# Side-chain swaps in an antibody Fv against a stress-response A/B barrel protein

The target is a stress-response A/B barrel domain-containing protein from Pseudomonadota.

Target sequence: MIQHLCLINFKSELDATTQQKVIDAYNKLPELIPGIKSFKCGMDLQLLEGNYHFGIVAEFENEEAFKAYSVHPAQAEVIFPVVGDLMAGYATAQFAL

Starting Fv, numbered sequentially along each chain: VH: QVQLQESGPGLVKPSETLSLTCTVSGFSIKFNYWHWVRQAPGKGLEWLGVIAFDGVSLYNTPFTSRLTISVDTSKNQFSLKLSSVTAADTAVYYCARLVGRYFGHWGQGTLVTVSS VL: EIVLTQSPDFQSVTPKEKVTITCRASQSVGSYLHWYQQKPDQSPKLLIKHASTLESGIPSRFSGSGSGTDFTLTINSLEAEDAATYYCQQGYSALTTFGQGTKLEIK

Co-folded model of the target and the binder:
């Protein structure tokens, strides 16, 4: 089992409508991409200073399933149109459990 | 208009590495998925692999130990290296762009012959 | 791996006849099944996208149908220039695959 973390920063503060569009876009991926064991995402709660703005936690059976998710065309169809111009940067980690 | 063009040596010796580059013009390589497909003489199309702009790649299973696809966003290029080639790797090699889950843009293809 | 099996492998056809080529997937690919034409010494050319949508610039004698596992490419009045090899491709998986091809020749 591979755990995938993705943390995203945006160029500027998102209004509530845009926040919901980002959440809804990411939540479509489990319906469109086979091989996702679990998928959760949401806006950061600002509980610590310096946090990223948005988080994704996903689980995959193996490395091939993670790579297939990362290059899947649904990313360009669903995520890039909503998030591409908003994103300032991101950080990721993948680890085994 | 998006154009793709393969370049590289047309002749490679057995056991050496086949190396090709696809130059993309008329469109940025960023936010896209770039593929290599090959076709042995008289045979069908064989998908080799894909690379995303951030360097994540996925290879067809028989090629996972020999194939490397890489991207150079500064040159708007992506590349293929296939190690330890044999005569079975003689083929026309195509680069292609995937949009909407299909290949709408193809290079012209380049024949690579593996021979002593 | 999603295997695509085309039928027939080869067909000799008469001009103006209707030609039907099938593609069967080993598992459902939804509507993410696409058709290509390849003439000798040329790159593949997209004909039909998403099972049934005709690509811009492709003659209306070409059509596609199907969903799930069973797909059909139809040429309704074959012309001599349609002599080529035809491939289906699934885009459902990031591990995309092609059918083995169907070669059409003119009698």

Every structure and binding outcome here is a computational prediction, and none comes from an experiment.

## VL L95I

Does moving a side-chain branch matter in CDR-L3? With VL L95I, the candidate ranks about level with the starting design, which remains the template. Leucine and isoleucine both only graze target Glu64, so their difference in shape probably counts for little.

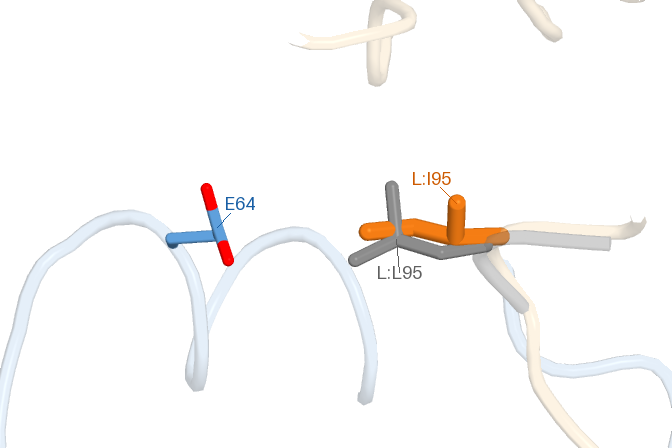
VL L95I beside target Glu64, with the old side chain in gray, the new one in orange and the target in blue. These views use one predicted model apiece and draw its polar contacts as dashes; the text counts only contacts that most of the models share.

## VH Y33F

What happens when VH Y33F removes a hydroxyl from CDR-H1? Predicted binding is stronger, and this candidate becomes the template. Tyrosine rests against target Val71, Ala76 and Phe80; phenylalanine keeps these and adds Ser70 and Gln75. This largely nonpolar patch may prefer a side chain with no polar group to bury.

Elsewhere, VH Asp54 gains a hydrogen bond to target Tyr90 and VH Arg101 reaches target Ala74, while VL Tyr92 leaves target Pro34.

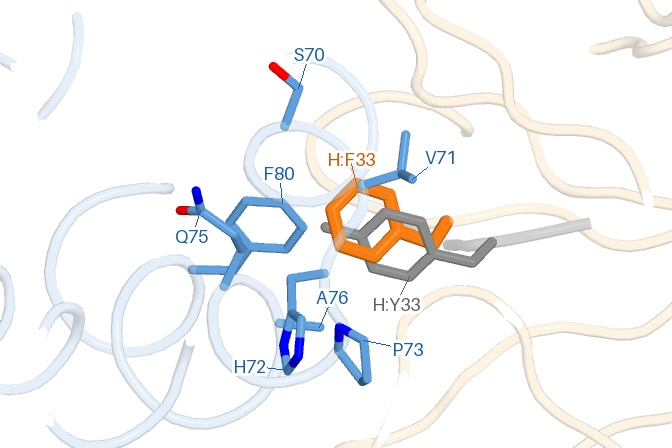
VH Y33F among target Ser70, Val71, Gln75, Ala76 and Phe80.

## VH G100I

How does CDR-H3 respond when VH G100I gives a glycine position a branched side chain? The ranking hardly moves, so the template stays. Glycine skims target Pro73, Ala76 and Glu77, whereas isoleucine settles against Glu77. That gain may be offset as VH Leu98 loses target Pro73 and VH Arg101 loses target Ala74.

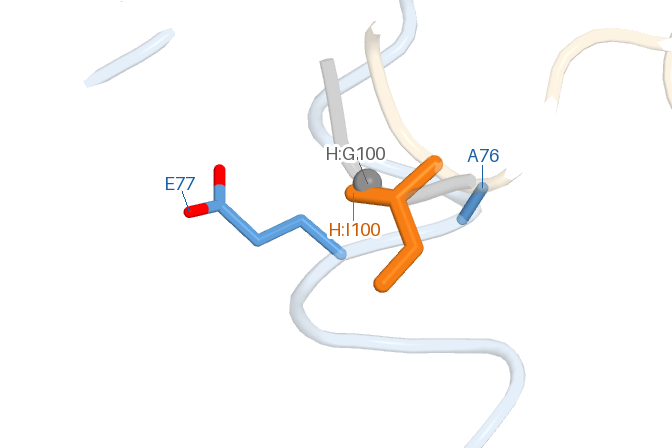
VH G100I beside target Ala76 and Glu77.

## VH R101M

Can methionine stand in for arginine in CDR-H3? VH R101M ranks lower than the template. Both long side chains lie along target Pro73, Ala74 and Glu77, but only arginine forms a salt bridge with Glu77. Since the packing survives, the missing charge is the likely cost.

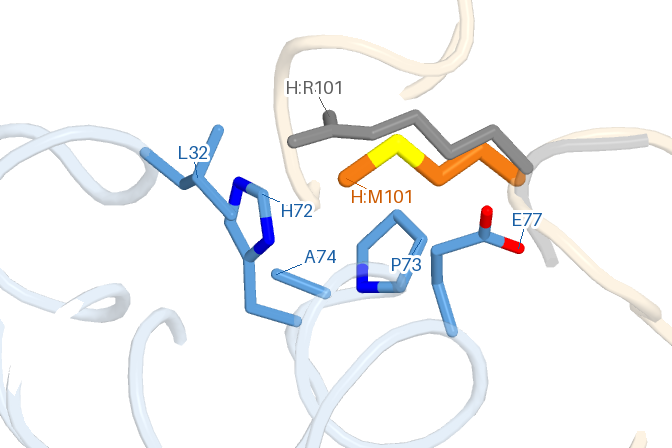
VH R101M with target Pro73, Ala74 and Glu77.

## VH G100M

What about a long, flexible side chain in place of the CDR-H3 glycine? VH G100M is strongly disfavored by the calculation. Methionine only brushes target Glu77, glycine's faint contacts with Pro73 and Ala76 disappear, and VH Arg101 loses target Ala74. Isoleucine gives up that Ala74 contact too without penalty, so the contacts do not explain a drop this large.

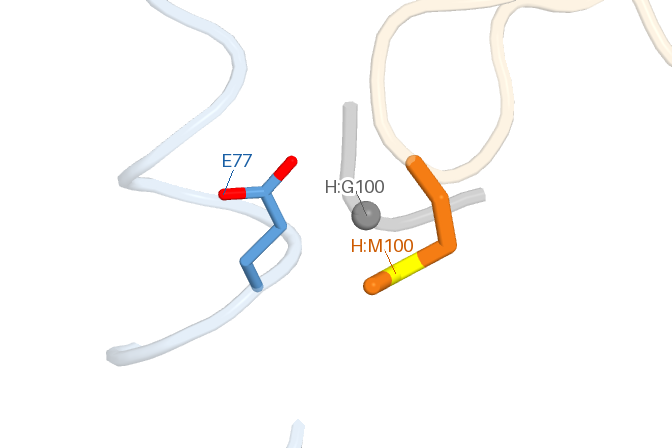
VH G100M next to target Glu77.

## VH V56Q

Suppose VH V56Q puts a polar amide into CDR-H2: what follows? The candidate ranks far worse. Valine fits against target Lys67, Ser70 and Val71, while the glutamine variant has no reliably modelled binding position. A short, nonpolar side chain plausibly suits this helical surface better than a longer one that needs hydrogen-bond partners.

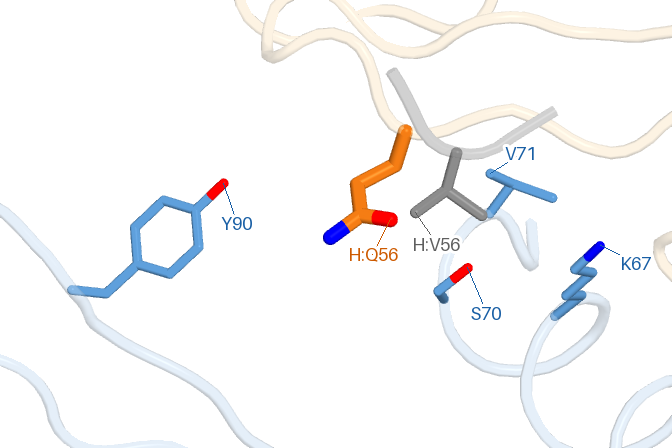
VH V56Q with target Lys67, Ser70, Val71 and Tyr90.

## VH R101T

Would a compact, hydroxyl-bearing residue serve in CDR-H3? With VH R101T, predicted binding is much weaker, and the arrangement of the complex is uncertain. Threonine cannot supply arginine's salt bridge to target Glu77, and it is probably too short to reproduce the packing along Pro73 and Ala74.

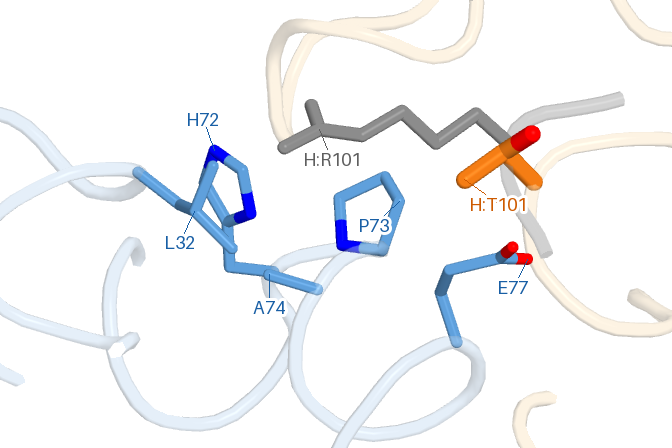
VH R101T near target Pro73, Ala74 and Glu77.

## VH R101N

And how does an amide fare at the same position? VH R101N is predicted to impair binding, so arginine stays. Asparagine still meets target Pro73, but it loses Ala74 and replaces the packing and salt bridge at Glu77 with a hydrogen bond. VL Ala94 also picks up target Val71. Together, the swaps here suggest that both reach and positive charge matter.

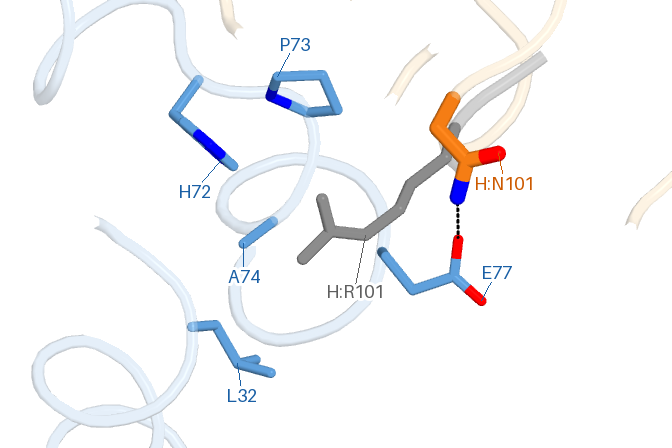
VH R101N facing target Pro73, Ala74 and Glu77.

## VH V56K

What does a positive charge do in CDR-H2? VH V56K ranks worse than the template. Lysine keeps target Ser70 but gives up valine's contacts with Lys67 and Val71. Meanwhile, VL Ala94 gains target Val71 and VH Arg101 loses target Ala74. Repulsion from target Lys67 is possible, but neutral glutamine fares worse still, so the loss of compact nonpolar packing better accounts for both swaps.

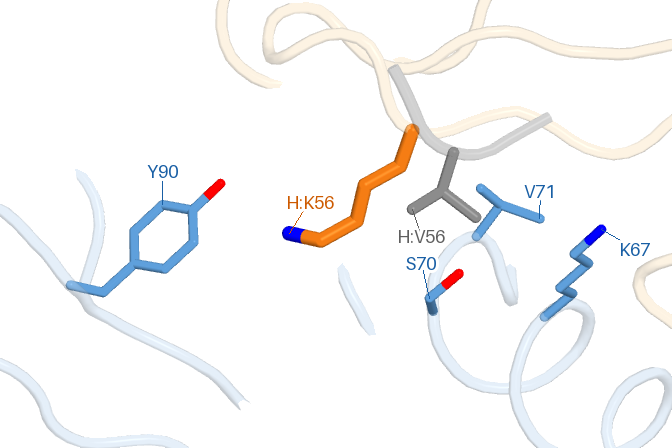
VH V56K alongside target Lys67, Ser70, Val71 and Tyr90.

## VH V50P

Can CDR-H2 take a proline? VH V50P leaves predicted binding essentially unchanged, and the template keeps valine. Proline touches target Val71 just as valine does, although the hydrogen bond from VH Asp54 to target Tyr90 is lost. Similar nonpolar bulk may let either residue fill the space.

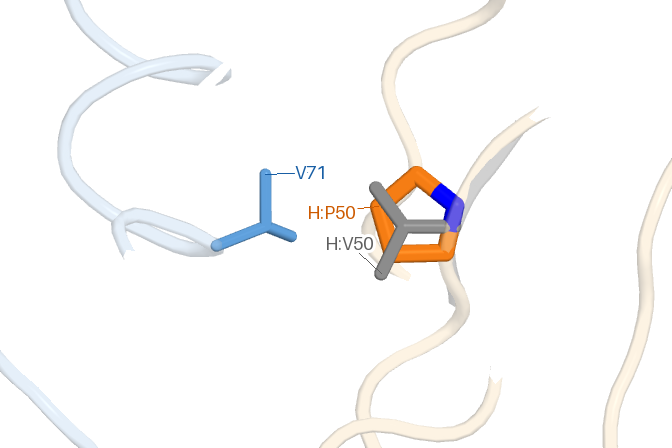
VH V50P opposite target Val71.

## VH V50Y

What if VH V50Y places an aromatic ring there instead? The candidate ranks far lower. Valine sits directly against target Val71, and with tyrosine the Fv cannot be placed with confidence. The ring probably needs more room than this spot offers.

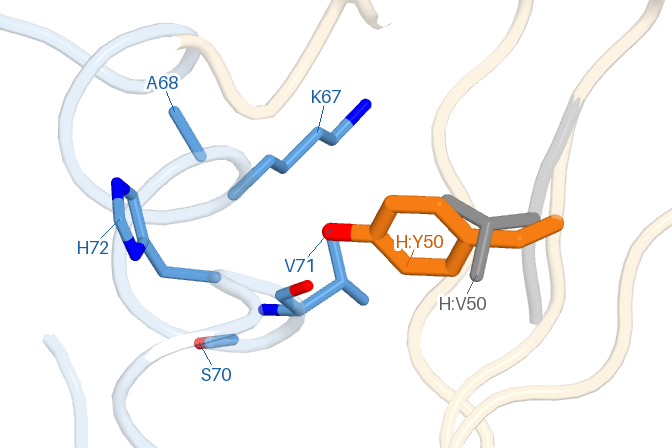
VH V50Y laid onto the template's pose, with target Lys67, Ala68, Ser70, Val71 and His72.

## VH V50A

How about trimming that valine to a methyl group? The calculation heavily disfavors VH V50A, and no dependable model of the complex emerges. Alanine may fall short of target Val71, which valine and proline both reach. The position appears to have a narrow size window.

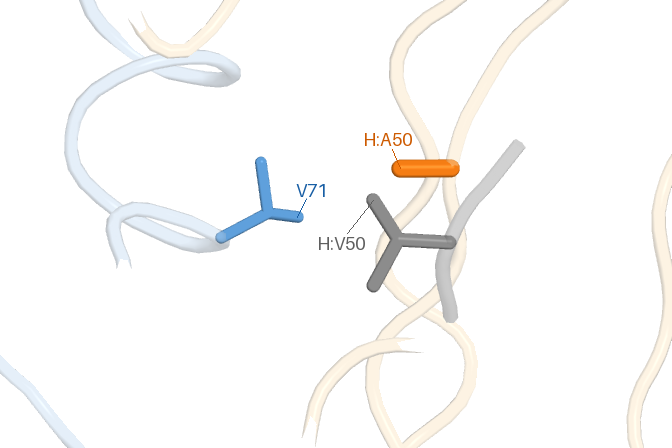
VH V50A beside target Val71.

## VH N32M

What comes of exchanging an amide for a thioether in CDR-H1? VH N32M ranks higher and joins VH Y33F in the template. Asparagine makes only glancing contact with target Phe80, whereas methionine lies against it. A flexible, sulfur-containing side chain pairs well with an aromatic ring, which may outweigh the loss of the hydrogen bond between VH Asp54 and target Tyr90.

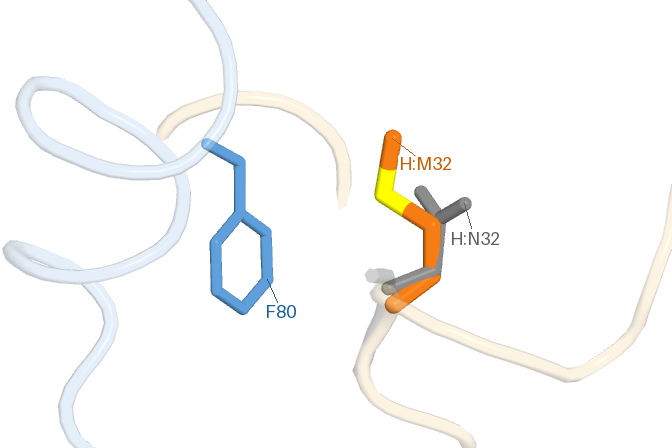
VH N32M next to target Phe80.

## VH L98W

How does CDR-H3 take to the broad ring of tryptophan? VH L98W is predicted to impair binding severely, so the template retains leucine. Leucine leans on target Pro73, while the tryptophan variant yields no trustworthy binding geometry. Crowding against the target helix is a plausible cause.

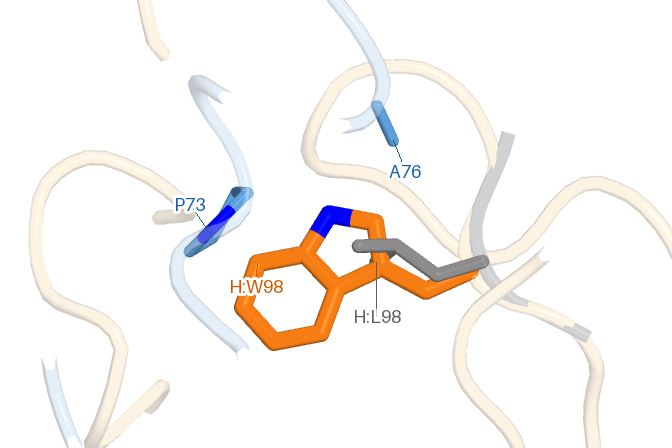
VH L98W laid onto the template's pose, with target Pro73 and Ala76.

## VH F33L

Which way does the ranking go when VH F33L replaces an aromatic CDR-H1 side chain with an aliphatic one? The swap is favored by the calculation and enters the template. Leucine retains target Val71 and Phe80 while giving up phenylalanine's contacts with Ser70, Gln75 and Ala76, so added contact cannot be the explanation. The progression from tyrosine through phenylalanine to leucine suggests that a smaller nonpolar residue fits more comfortably here.

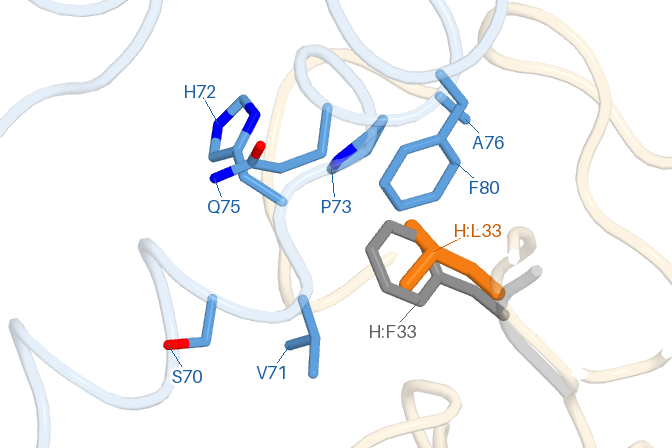
VH F33L among target Ser70, Val71, Gln75, Ala76 and Phe80.

## The resulting design and what this target wants

The best candidate carries VH N32M and VH Y33L, the latter reached by way of phenylalanine, and it ranks far higher than the starting design.

Final Fv: VH: QVQLQESGPGLVKPSETLSLTCTVSGFSIKFMLWHWVRQAPGKGLEWLGVIAFDGVSLYNTPFTSRLTISVDTSKNQFSLKLSSVTAADTAVYYCARLVGRYFGHWGQGTLVTVSS VL: EIVLTQSPDFQSVTPKEKVTITCRASQSVGSYLHWYQQKPDQSPKLLIKHASTLESGIPSRFSGSGSGTDFTLTINSLEAEDAATYYCQQGYSALTTFGQGTKLEIK

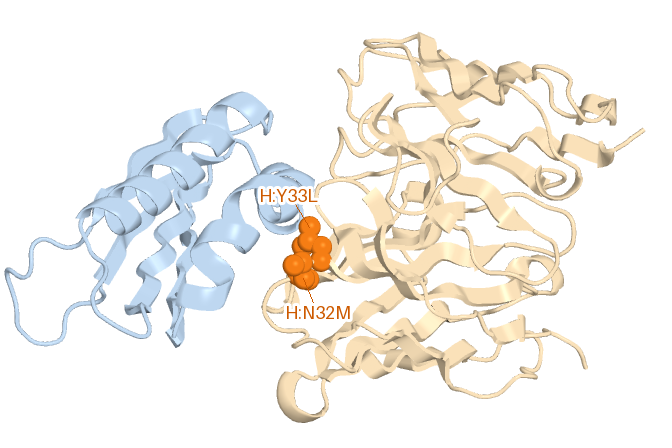
The whole final complex, with the target in pale blue, the Fv in pale orange and the changed side chains, VH Met32 and Leu33, as orange spheres.

The predictions favor closely fitted nonpolar side chains against a mostly helical target surface. In the confidently modelled final interface, VH Leu33, Val50, Val56 and Leu58 gather around target Val71. Leucine is preferred over the aromatics tried at VH 33, valine-like bulk at VH 50, and a compact nonpolar residue at VH 56. At VH 32, near target Phe80, methionine is favored over asparagine.

In CDR-H3, the predictions favor VH Leu98 against target Pro73 and the long, positive VH Arg101 paired with target Glu77. Other contacts are present but untested by swaps: VH Phe31 with target Met87, VH Phe53 and Asp54 with target Tyr90, VL Ala94 with target Ala68 and His72, and a backbone hydrogen bond between VL Tyr92 and target His72.

The calculations argue against large aromatics at VH 50 or 98, alanine at VH 50, long polar side chains at VH 56, methionine at VH 100 and neutral replacements for VH Arg101.